# Design review: a minibinder against an MmoB/DmpM family protein

The target was an MmoB/DmpM family protein from Nevskiaceae, with this sequence: MSDVTSAIWKESHKVTAKLINGADAEAIAAVMSAAHPDLVVKDFGSYLALERERELIFRLADIAEELGHKFEVPDFLTVLASYTGQVDVQDDTVSITEFAA

The starting design was an 86-residue minibinder of strands and helices: SDYLTLFFEKDKEKDTYVLEIDFNGKEAEIESKSIDELKEKLLEVIKQNPEAEKFLKKFGLDEAFFEKLDDSTFGEGFIIDVQSED

Predicted complex (target, then binder):
Amino acid sequence: MSDVTSAIWKESHKVTAKLINGADAEAIAAVMSAAHPDLVVKDFGSYLALERERELIFRLADIAEELGHKFEVPDFLTVLASYTGQVDVQDDTVSITEFAA
Amino acid sequence: SDYLTLFFEKDKEKDTYVLEIDFNGKEAEIESKSIDELKEKLLEVIKQNPEAEKFLKKFGLDEAFFEKLDDSTFGEGFIIDVQSED
Repeated sequence: MSDVTSAIWKESHKVTAKLINGADAEAIAAVMSAAHPDLVVKDFGSYLALERERELIFRLADIAEELGHKFEVPDFLTVLASYTGQVDVQDDTVSITEFAA
Repeated sequence: SDYLTLFFEKDKEKDTYVLEIDFNGKEAEIESKSIDELKEKLLEVIKQNPEAEKFLKKFGLDEAFFEKLDDSTFGEGFIIDVQSED
């Protein structure tokens, strides 16, 4: 085991959602940015990455209001290309939370 | 279950290539202005975590794969996400 090895790899409390970029992803990012000043949004062209410490909570009714049409769990899961964390799906929310230590 | 995510990006402010790795909640980030240097750092970082290295090789993400990375890999944003059940 090397001291350099320990310094490079670190525990992370960051939760990430990578969304397929488009109108849905832009609306999700707008809603989430307005609700969470600490949210980091990164645009990589094909994907929009949302990053936050410990949790991302997506309230689908708020996203539907931003889009101007229905936006339900299956629609959200279609846009969600990748994530880091534990996903919990309820009727009107999708939550991504950090893994338990 | 185990998971590993690779995220390839460009930092537009620094004009650098960035590669983020997450293996089971342990994170490493590699940054360089040169893809060749980034590849060298990546191989060193992977070797420092034998469990991550073994997992990567299981999915064909080995030295030969990383040798093929180029500017286009980072220019469009690129995600590799692999997961093992059980």

It had no dependable predicted position on the target. All structures and binding verdicts here were computed, not measured. Each design was made from the best one so far, called the template, and compared with it. Mutations always refer to the binder, as do residues not marked as the target's.

## The binder's sheet and neighboring loops

The first design carried D22L in strand 2, where Asp22 had no contacts that could be trusted. With this mutation, the binder was predicted to rank above the starting design, and it became the template. It now had a defined pose, with Leu22 grazing target Ser12, Lys14 and Thr16. Such light contact suggests that the benefit came from avoiding a buried charge, or from leucine's better fit to a strand.

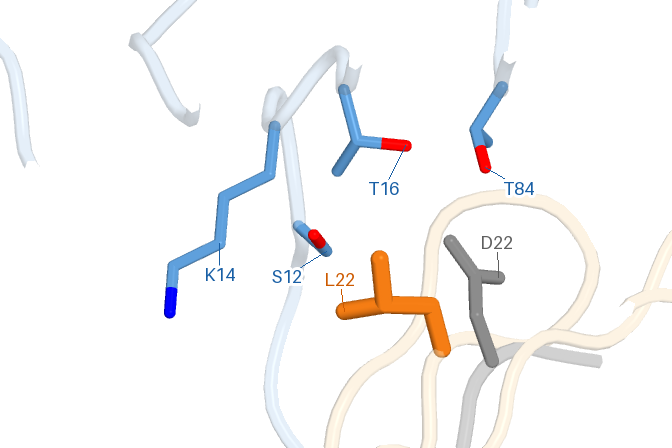
D22L near target Ser12, Lys14, Thr16 and Thr84, with the old side chain gray, the new one orange and target residues blue. Dashes in these pictures mark polar contacts in a single prediction; some don't hold up in repeat predictions, and the text doesn't count them.

The next design combined E9Y, K26R and E29V. Glu9 had formed a salt bridge with target Lys42, Lys26 had lain against target Trp9 and paired with target Glu11, and Glu29 had brushed target Ile8. When these were introduced, the computed verdict for binding was improvement, and all three were kept. Tyr9 lay against target Lys42 and Phe44, Arg26 lightly touched the target loop from Trp9 to Ser12, and Val29 had no lasting contact. Gly77 gained a backbone hydrogen bond to target Lys18. Aromatic packing may have outweighed the lost salt bridges, though no mutation was isolated.

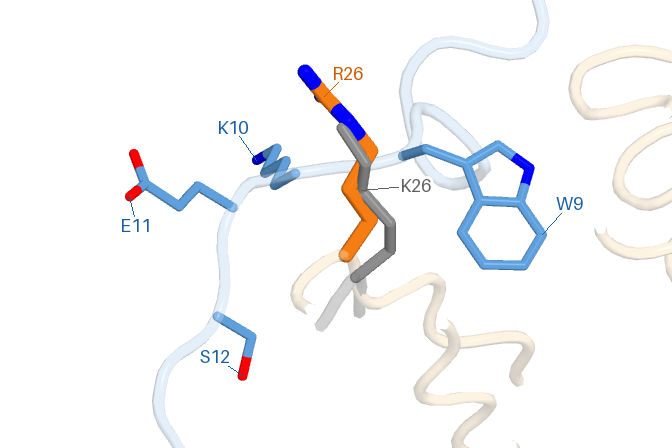
K26R beside target Trp9, Lys10, Glu11 and Ser12.

D81A changed a strand 4 aspartate that had skimmed target Tyr83 and Thr84. Relative to the template, it was predicted to favor complex formation and was carried forward. Ala81 kept only a faint contact with target Tyr83, but Glu76 gained a backbone hydrogen bond to target Lys18 and settled against target Tyr47. Removing an unpaired charge probably let this side of the binder seat better.

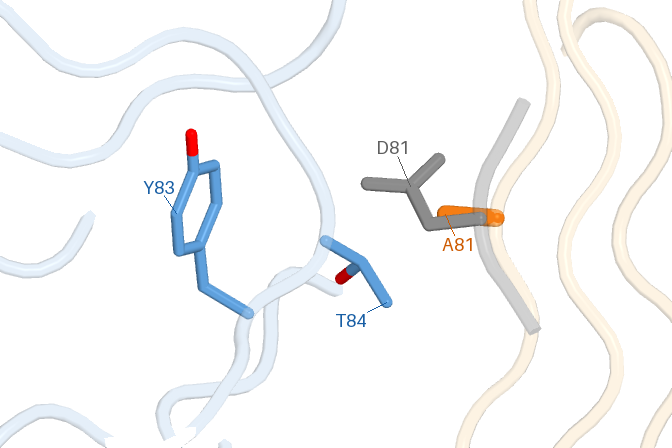
D81A beside target Tyr83 and Thr84.

R26Q, P50N and E76A came together. In the template, Arg26 rested on target Trp9 and Lys10 and hydrogen-bonded to the former's backbone, Pro50 in helix 2 had no stable partner, and Glu76 held target Lys18 and Tyr47. With these mutations, the binder was expected to rank far below the template. Gln26 and Ala76 made only glancing contacts, and Asn50 stayed unengaged. Loosening two patches at once may explain the drop.

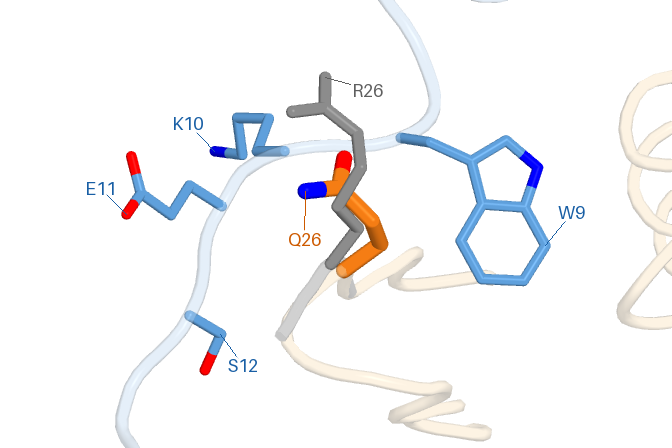
R26Q beside the target loop from Trp9 to Ser12.

## Around target Phe44, Ser12 and Phe99

G75W replaced a helix 4 glycine that had just reached target Phe44. Once it was introduced, the modelled verdict for binding was impairment. Trp75 found no consistent partner, and Glu76 lost its hold on target Lys18 and Tyr47. The bulky ring probably disturbed the adjoining binder loop.

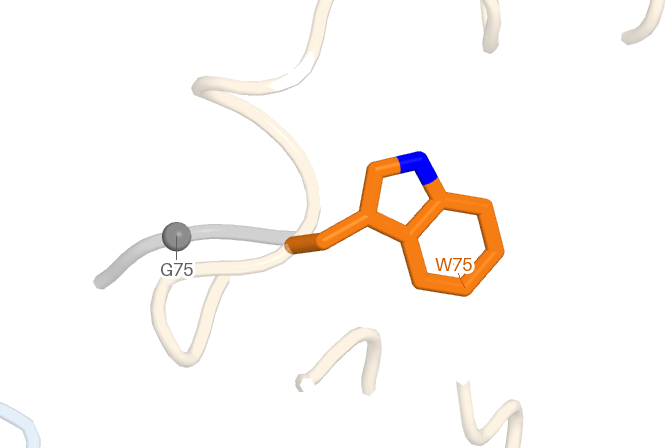
G75W, with no target residue close enough to be drawn.

G25K altered the loop before strand 3, where Gly25 shared a backbone-to-backbone hydrogen bond with target Ser12. Compared with the template, it was predicted to disfavor complex formation. Lys25 kept that bond and added a salt bridge with target Glu98 and a hydrogen bond to the backbone of target Phe99. These gains do not explain the result, which may reflect strain in the loop.

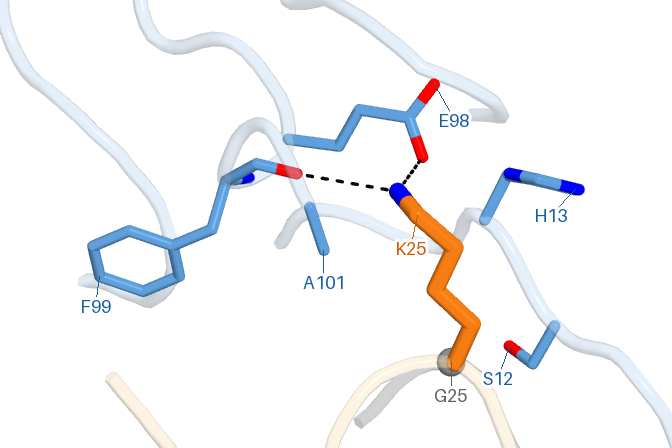
G25K among target Ser12, His13, Glu98, Phe99 and Ala101.

Y3F removed the hydroxyl from Tyr3, a strand 1 residue resting on target Phe99. With it, the binder was predicted to rank alongside the template, which stayed unchanged. Phe3 made the same contact, suggesting that the hydroxyl contributed little.

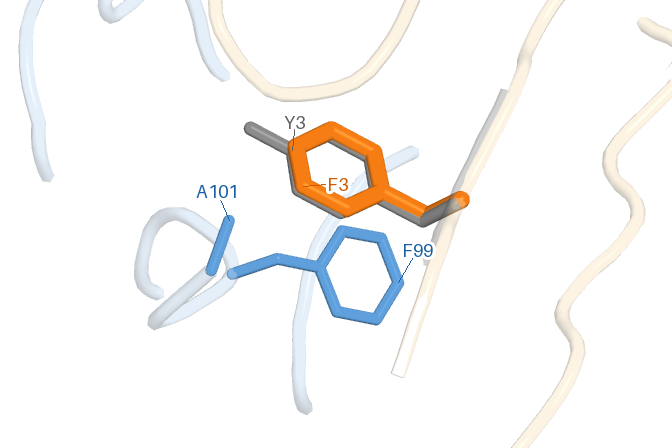
Y3F beside target Phe99 and Ala101.

G25A added a methyl group to the glycine bonded to target Ser12. When it was introduced, the computed verdict was essentially no change in binding, and Gly25 stayed. The backbone bond survived, and Leu22 closed against target Ser12. The loop apparently had room for a very small side chain.

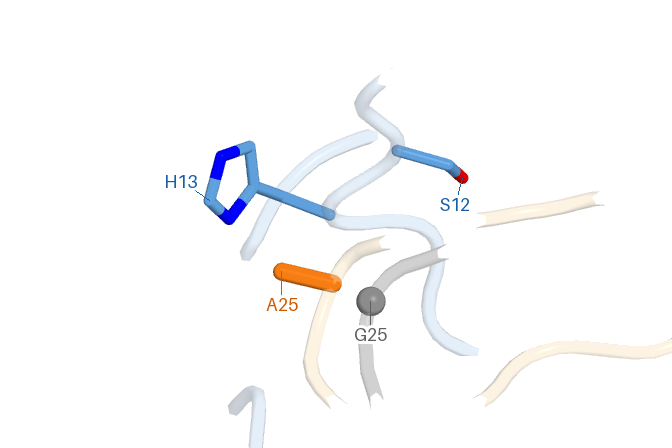
G25A beside target Ser12 and His13.

## Strand 1 and the loop facing target Lys18

The next design brought T5I, Y9F and K47Q. Thr5 had contacted target Thr84, Tyr9 had covered target Lys42 and Phe44, and Lys47 in helix 1 had made no regular contact. Relative to the template, the set was predicted to favor complex formation, and all three were adopted. Ile5 reached target Phe99 as well as Thr84, Phe9 kept both partners, and Gln47 remained uninvolved. Tyr3 and Asn24 also met target Ala101. Broader nonpolar packing against the target's C-terminal tail is a plausible reason, although the credit cannot be divided.

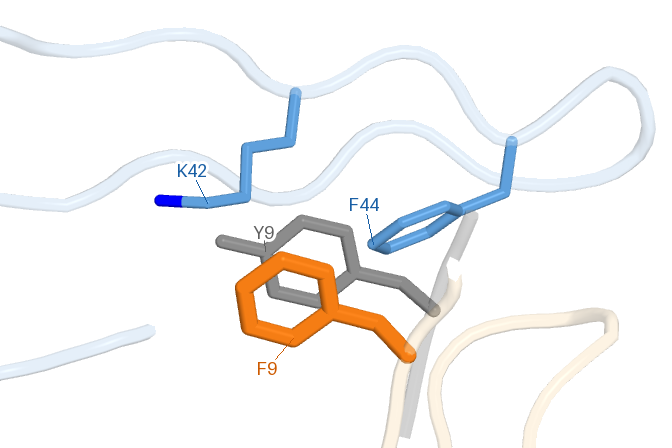
Y9F beside target Lys42 and Phe44.

F7Y, V29I and E76V followed. Phe7 had leaned on target Phe44, Val29 had lacked a steady partner, and Glu76 had engaged target Lys18 and Tyr47. With these mutations, the modelled binder ranked far below the template. Tyr7 kept its contact and added a hydrogen bond to target Glu51, while Ile29 gained nothing. Val76 retained the backbone bond but lost target Tyr47. That loss, or the cost of partly burying a hydroxyl, could be responsible.

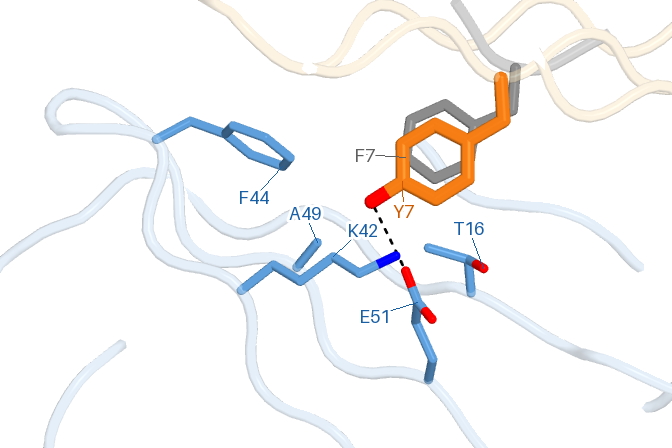
F7Y among target Thr16, Lys42, Phe44, Ala49 and Glu51.

Another design combined S1W, Y3L and E76F. Ser1 had grazed target Ala100 and Ala101, Tyr3 had lain on target Phe99 and Ala101, and Glu76 had held target Lys18 and Tyr47. When these were introduced, the predicted verdict for binding was severe impairment. The binder could no longer be placed reliably, so no new contacts could explain the result. Reshaping two contact sites together may have been too disruptive.

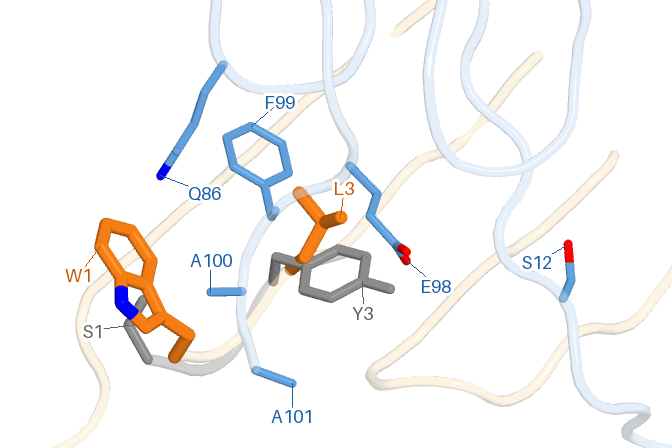
Y3L and S1W, laid onto the earlier design's pose, near target Ser12, Gln86 and Glu98 through Ala101.

Y3F returned with F7M and G75E. Tyr3 had rested on the target's tail, while Phe7 had met target Phe44 firmly and Gly75 only faintly. Against the template, the combination was predicted to strongly disfavor complex formation. Phe3 and Glu75 kept the earlier contacts, but Met7 left target Phe44 for target Thr16 and Glu51, and Glu76 lost target Tyr47. Since Y3F alone had been neutral on an earlier template, suspicion falls on losing the ring at position 7 or the glycine at 75.

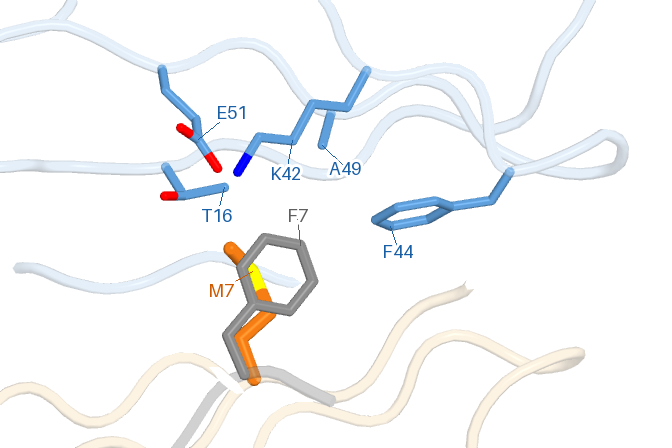
F7M among target Thr16, Lys42, Phe44, Ala49 and Glu51.

A28S, G77Y and I79L changed residues that had, respectively, touched target Trp9, made a backbone hydrogen bond to target Lys18 and rested on target Thr84. With them, the binder was expected to rank far below the template. Ser28 contacted target Ile8 and Trp9, Tyr77 lay against target Lys18 and Tyr47 without the hydrogen bond, and Leu79 merely brushed target Ser82. Glycine may have allowed the backbone shape needed for that bond, but it was not tested separately.

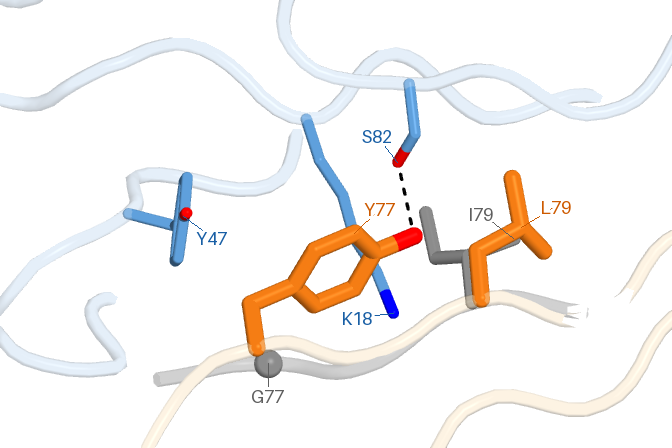
G77Y and I79L near target Lys18, Tyr47 and Ser82, with the old binder laid onto the new pose.

## Along the target's Trp9 loop

G25T put a branched side chain on the residue bonded to target Ser12. Once it was introduced, the computed verdict for binding was a large impairment. Thr25 kept the bond and touched target His13, while Ile5 lost target Phe99. With alanine tolerated and lysine unfavorable, this suggests that anything beyond a methyl group strained the loop or shifted the binder.

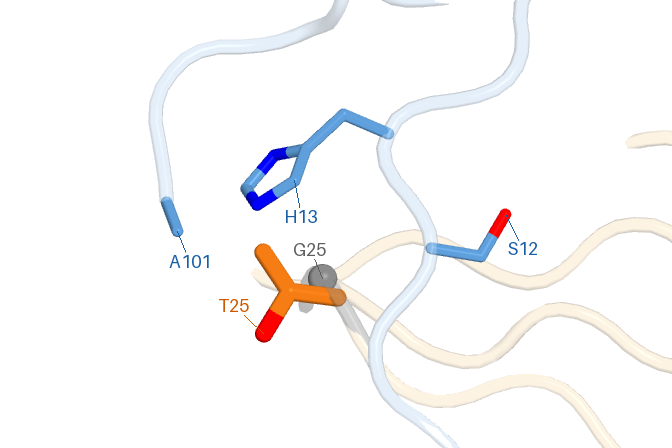
G25T beside target Ser12, His13 and Ala101.

E27K, N49H and E76K came next. Glu27 had paired backbones with target Lys10, touched target Ser12 and formed a salt bridge with target Lys14. Asn49 had flanked target Trp9, and Glu76 had engaged target Lys18 and Tyr47. Relative to the template, the set was predicted to disfavor complex formation heavily. The backbone bonds persisted and His49 still met target Trp9, but Lys27 now faced the like charge of target Lys14, and Lys76 lost target Tyr47. Two charge reversals near target lysines probably brought repulsion.

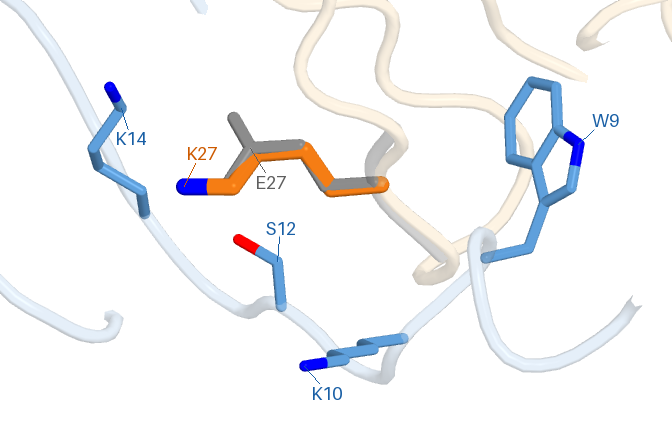
E27K beside target Trp9, Lys10, Ser12 and Lys14.

K12Y, V45D and Q83T were tried together. Lys12 had hydrogen-bonded to the backbone of target Asp43, Val45 in helix 1 had held target Trp9 through packing and a backbone hydrogen bond, and Gln83 had touched target Phe99. With these mutations, the binder's predicted rank fell far below the template's. Tyr12 and Asp45 lost the hydrogen bonds and scarcely reached their partners, whereas Thr83 kept its contact. A carboxylate beside the target's tryptophan was likely costly, though its share is unknown.

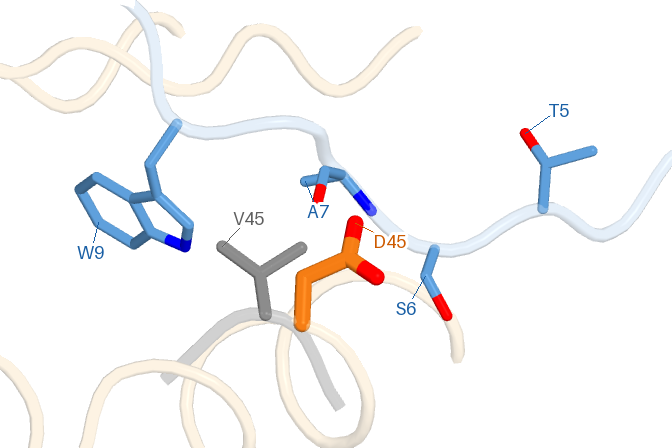
V45D near target Thr5, Ser6, Ala7 and Trp9.

R26V, E27Q and N49Y all bordered the same target loop. Arg26 had engaged target Trp9 and Lys10, Glu27 target Lys10, Ser12 and Lys14, and Asn49 target Trp9. When they were introduced, the modelled verdict for binding was about no change, and the template was retained. Val26 lost arginine's hydrogen bond and Gln27 lost the salt bridge, yet the backbone pairing and the packing at all three positions remained. Those surviving contacts may matter most here, unless gains and losses cancelled.

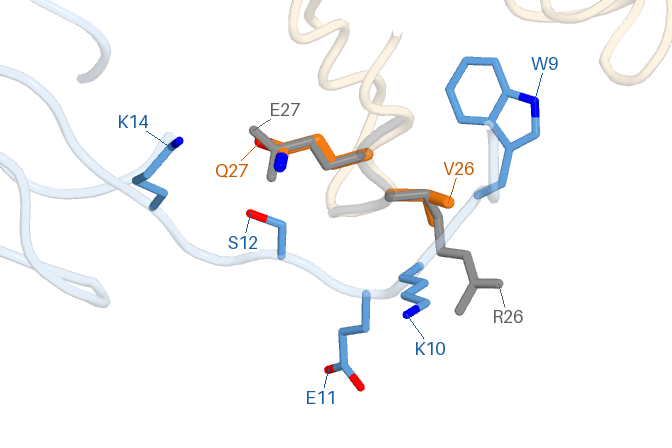
E27Q and R26V along target Trp9 through Ser12 and Lys14.

## Beside target Ser12 and Tyr47

L22F enlarged the strand 2 leucine lying against target Ser12. Compared with the template, it was predicted to strongly disfavor complex formation. Phe22 kept that contact, but Tyr3 and Asn24 lost target Ala101, and Glu76 lost target Tyr47. The rigid ring may have acted as a wedge where leucine had fitted.

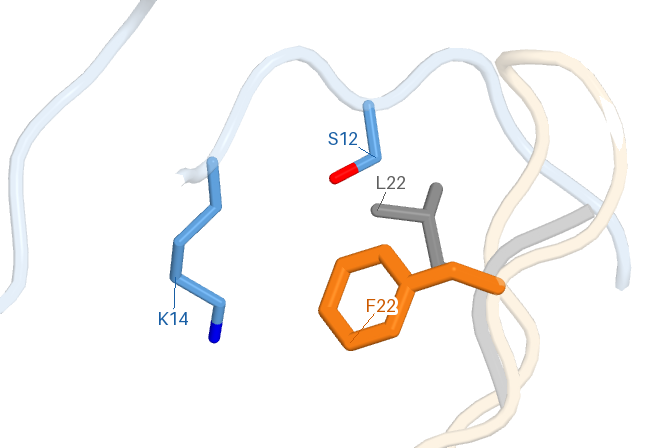
L22F beside target Ser12 and Lys14.

E76M changed only the glutamate that engaged target Lys18 and Tyr47. With it, the binder was predicted to rank below the template. Met76 preserved the backbone bond to target Lys18 but not the packing against target Tyr47. No replacement at this position had shown that packing, so glutamate's shape, and perhaps its charge near the lysine, seemed to suit the site.

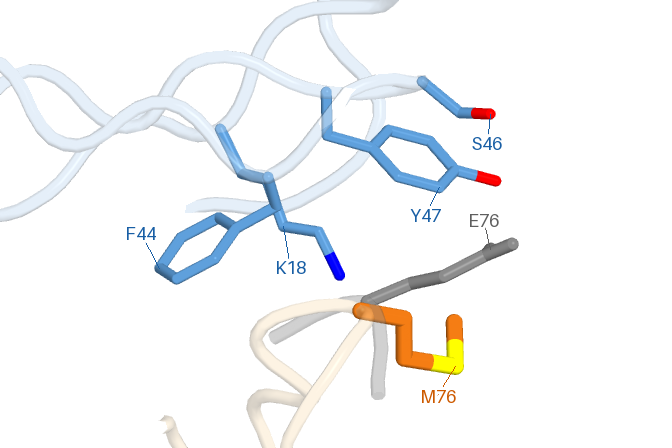
E76M among target Lys18, Phe44, Ser46 and Tyr47.

## The whole interface

The best design carried T5I, E9F (by way of tyrosine), D22L, K26R, E29V, K47Q and D81A. It had a confidently modelled interface and was predicted to rank far above the start as a binder.

Its sequence was: SDYLILFFFKDKEKDTYVLEILFNGREAVIESKSIDELKEKLLEVIQQNPEAEKFLKKFGLDEAFFEKLDDSTFGEGFIIAVQSED

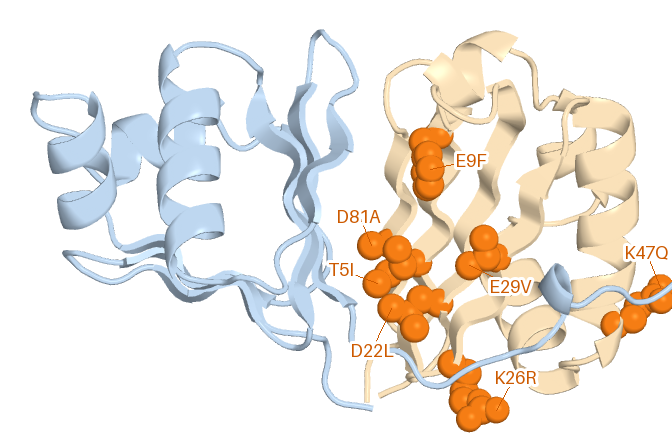
The final complex, with the target pale blue, the binder pale orange and side chains that differ from the start as orange spheres.

The predictions favored a largely nonpolar sheet face on the binder. That meant an aromatic ring at position 3 and isoleucine at 5 against target Phe99, phenylalanines at 7 and 9 against target Phe44, and isoleucine at 79 against target Thr84, although most of this evidence came from combined mutations. Single mutations supported leucine over aspartate or phenylalanine at 22, and alanine over aspartate at 81.

They also favored backbone hydrogen bonds from binder positions 25 and 27 to target Ser12 and Lys10, and from Glu76 and Gly77 to target Lys18, with Glu76 also resting on target Tyr47. Target Trp9 sat in a mostly nonpolar cradle that included binder Ile21, Ala28, Val45 and Ala52.

The predictions argued against side chains larger than alanine at 25 and against replacing Gly75 or Glu76. Less directly, they argued against bulk at 77, positive charge at 27 and negative charge at 45. Extra polar contacts were a poor guide, since a salt bridge from Glu20 to target Lys42 appeared in several designs predicted to bind worse. Preserving the packing and the backbone bonds together appeared to matter more.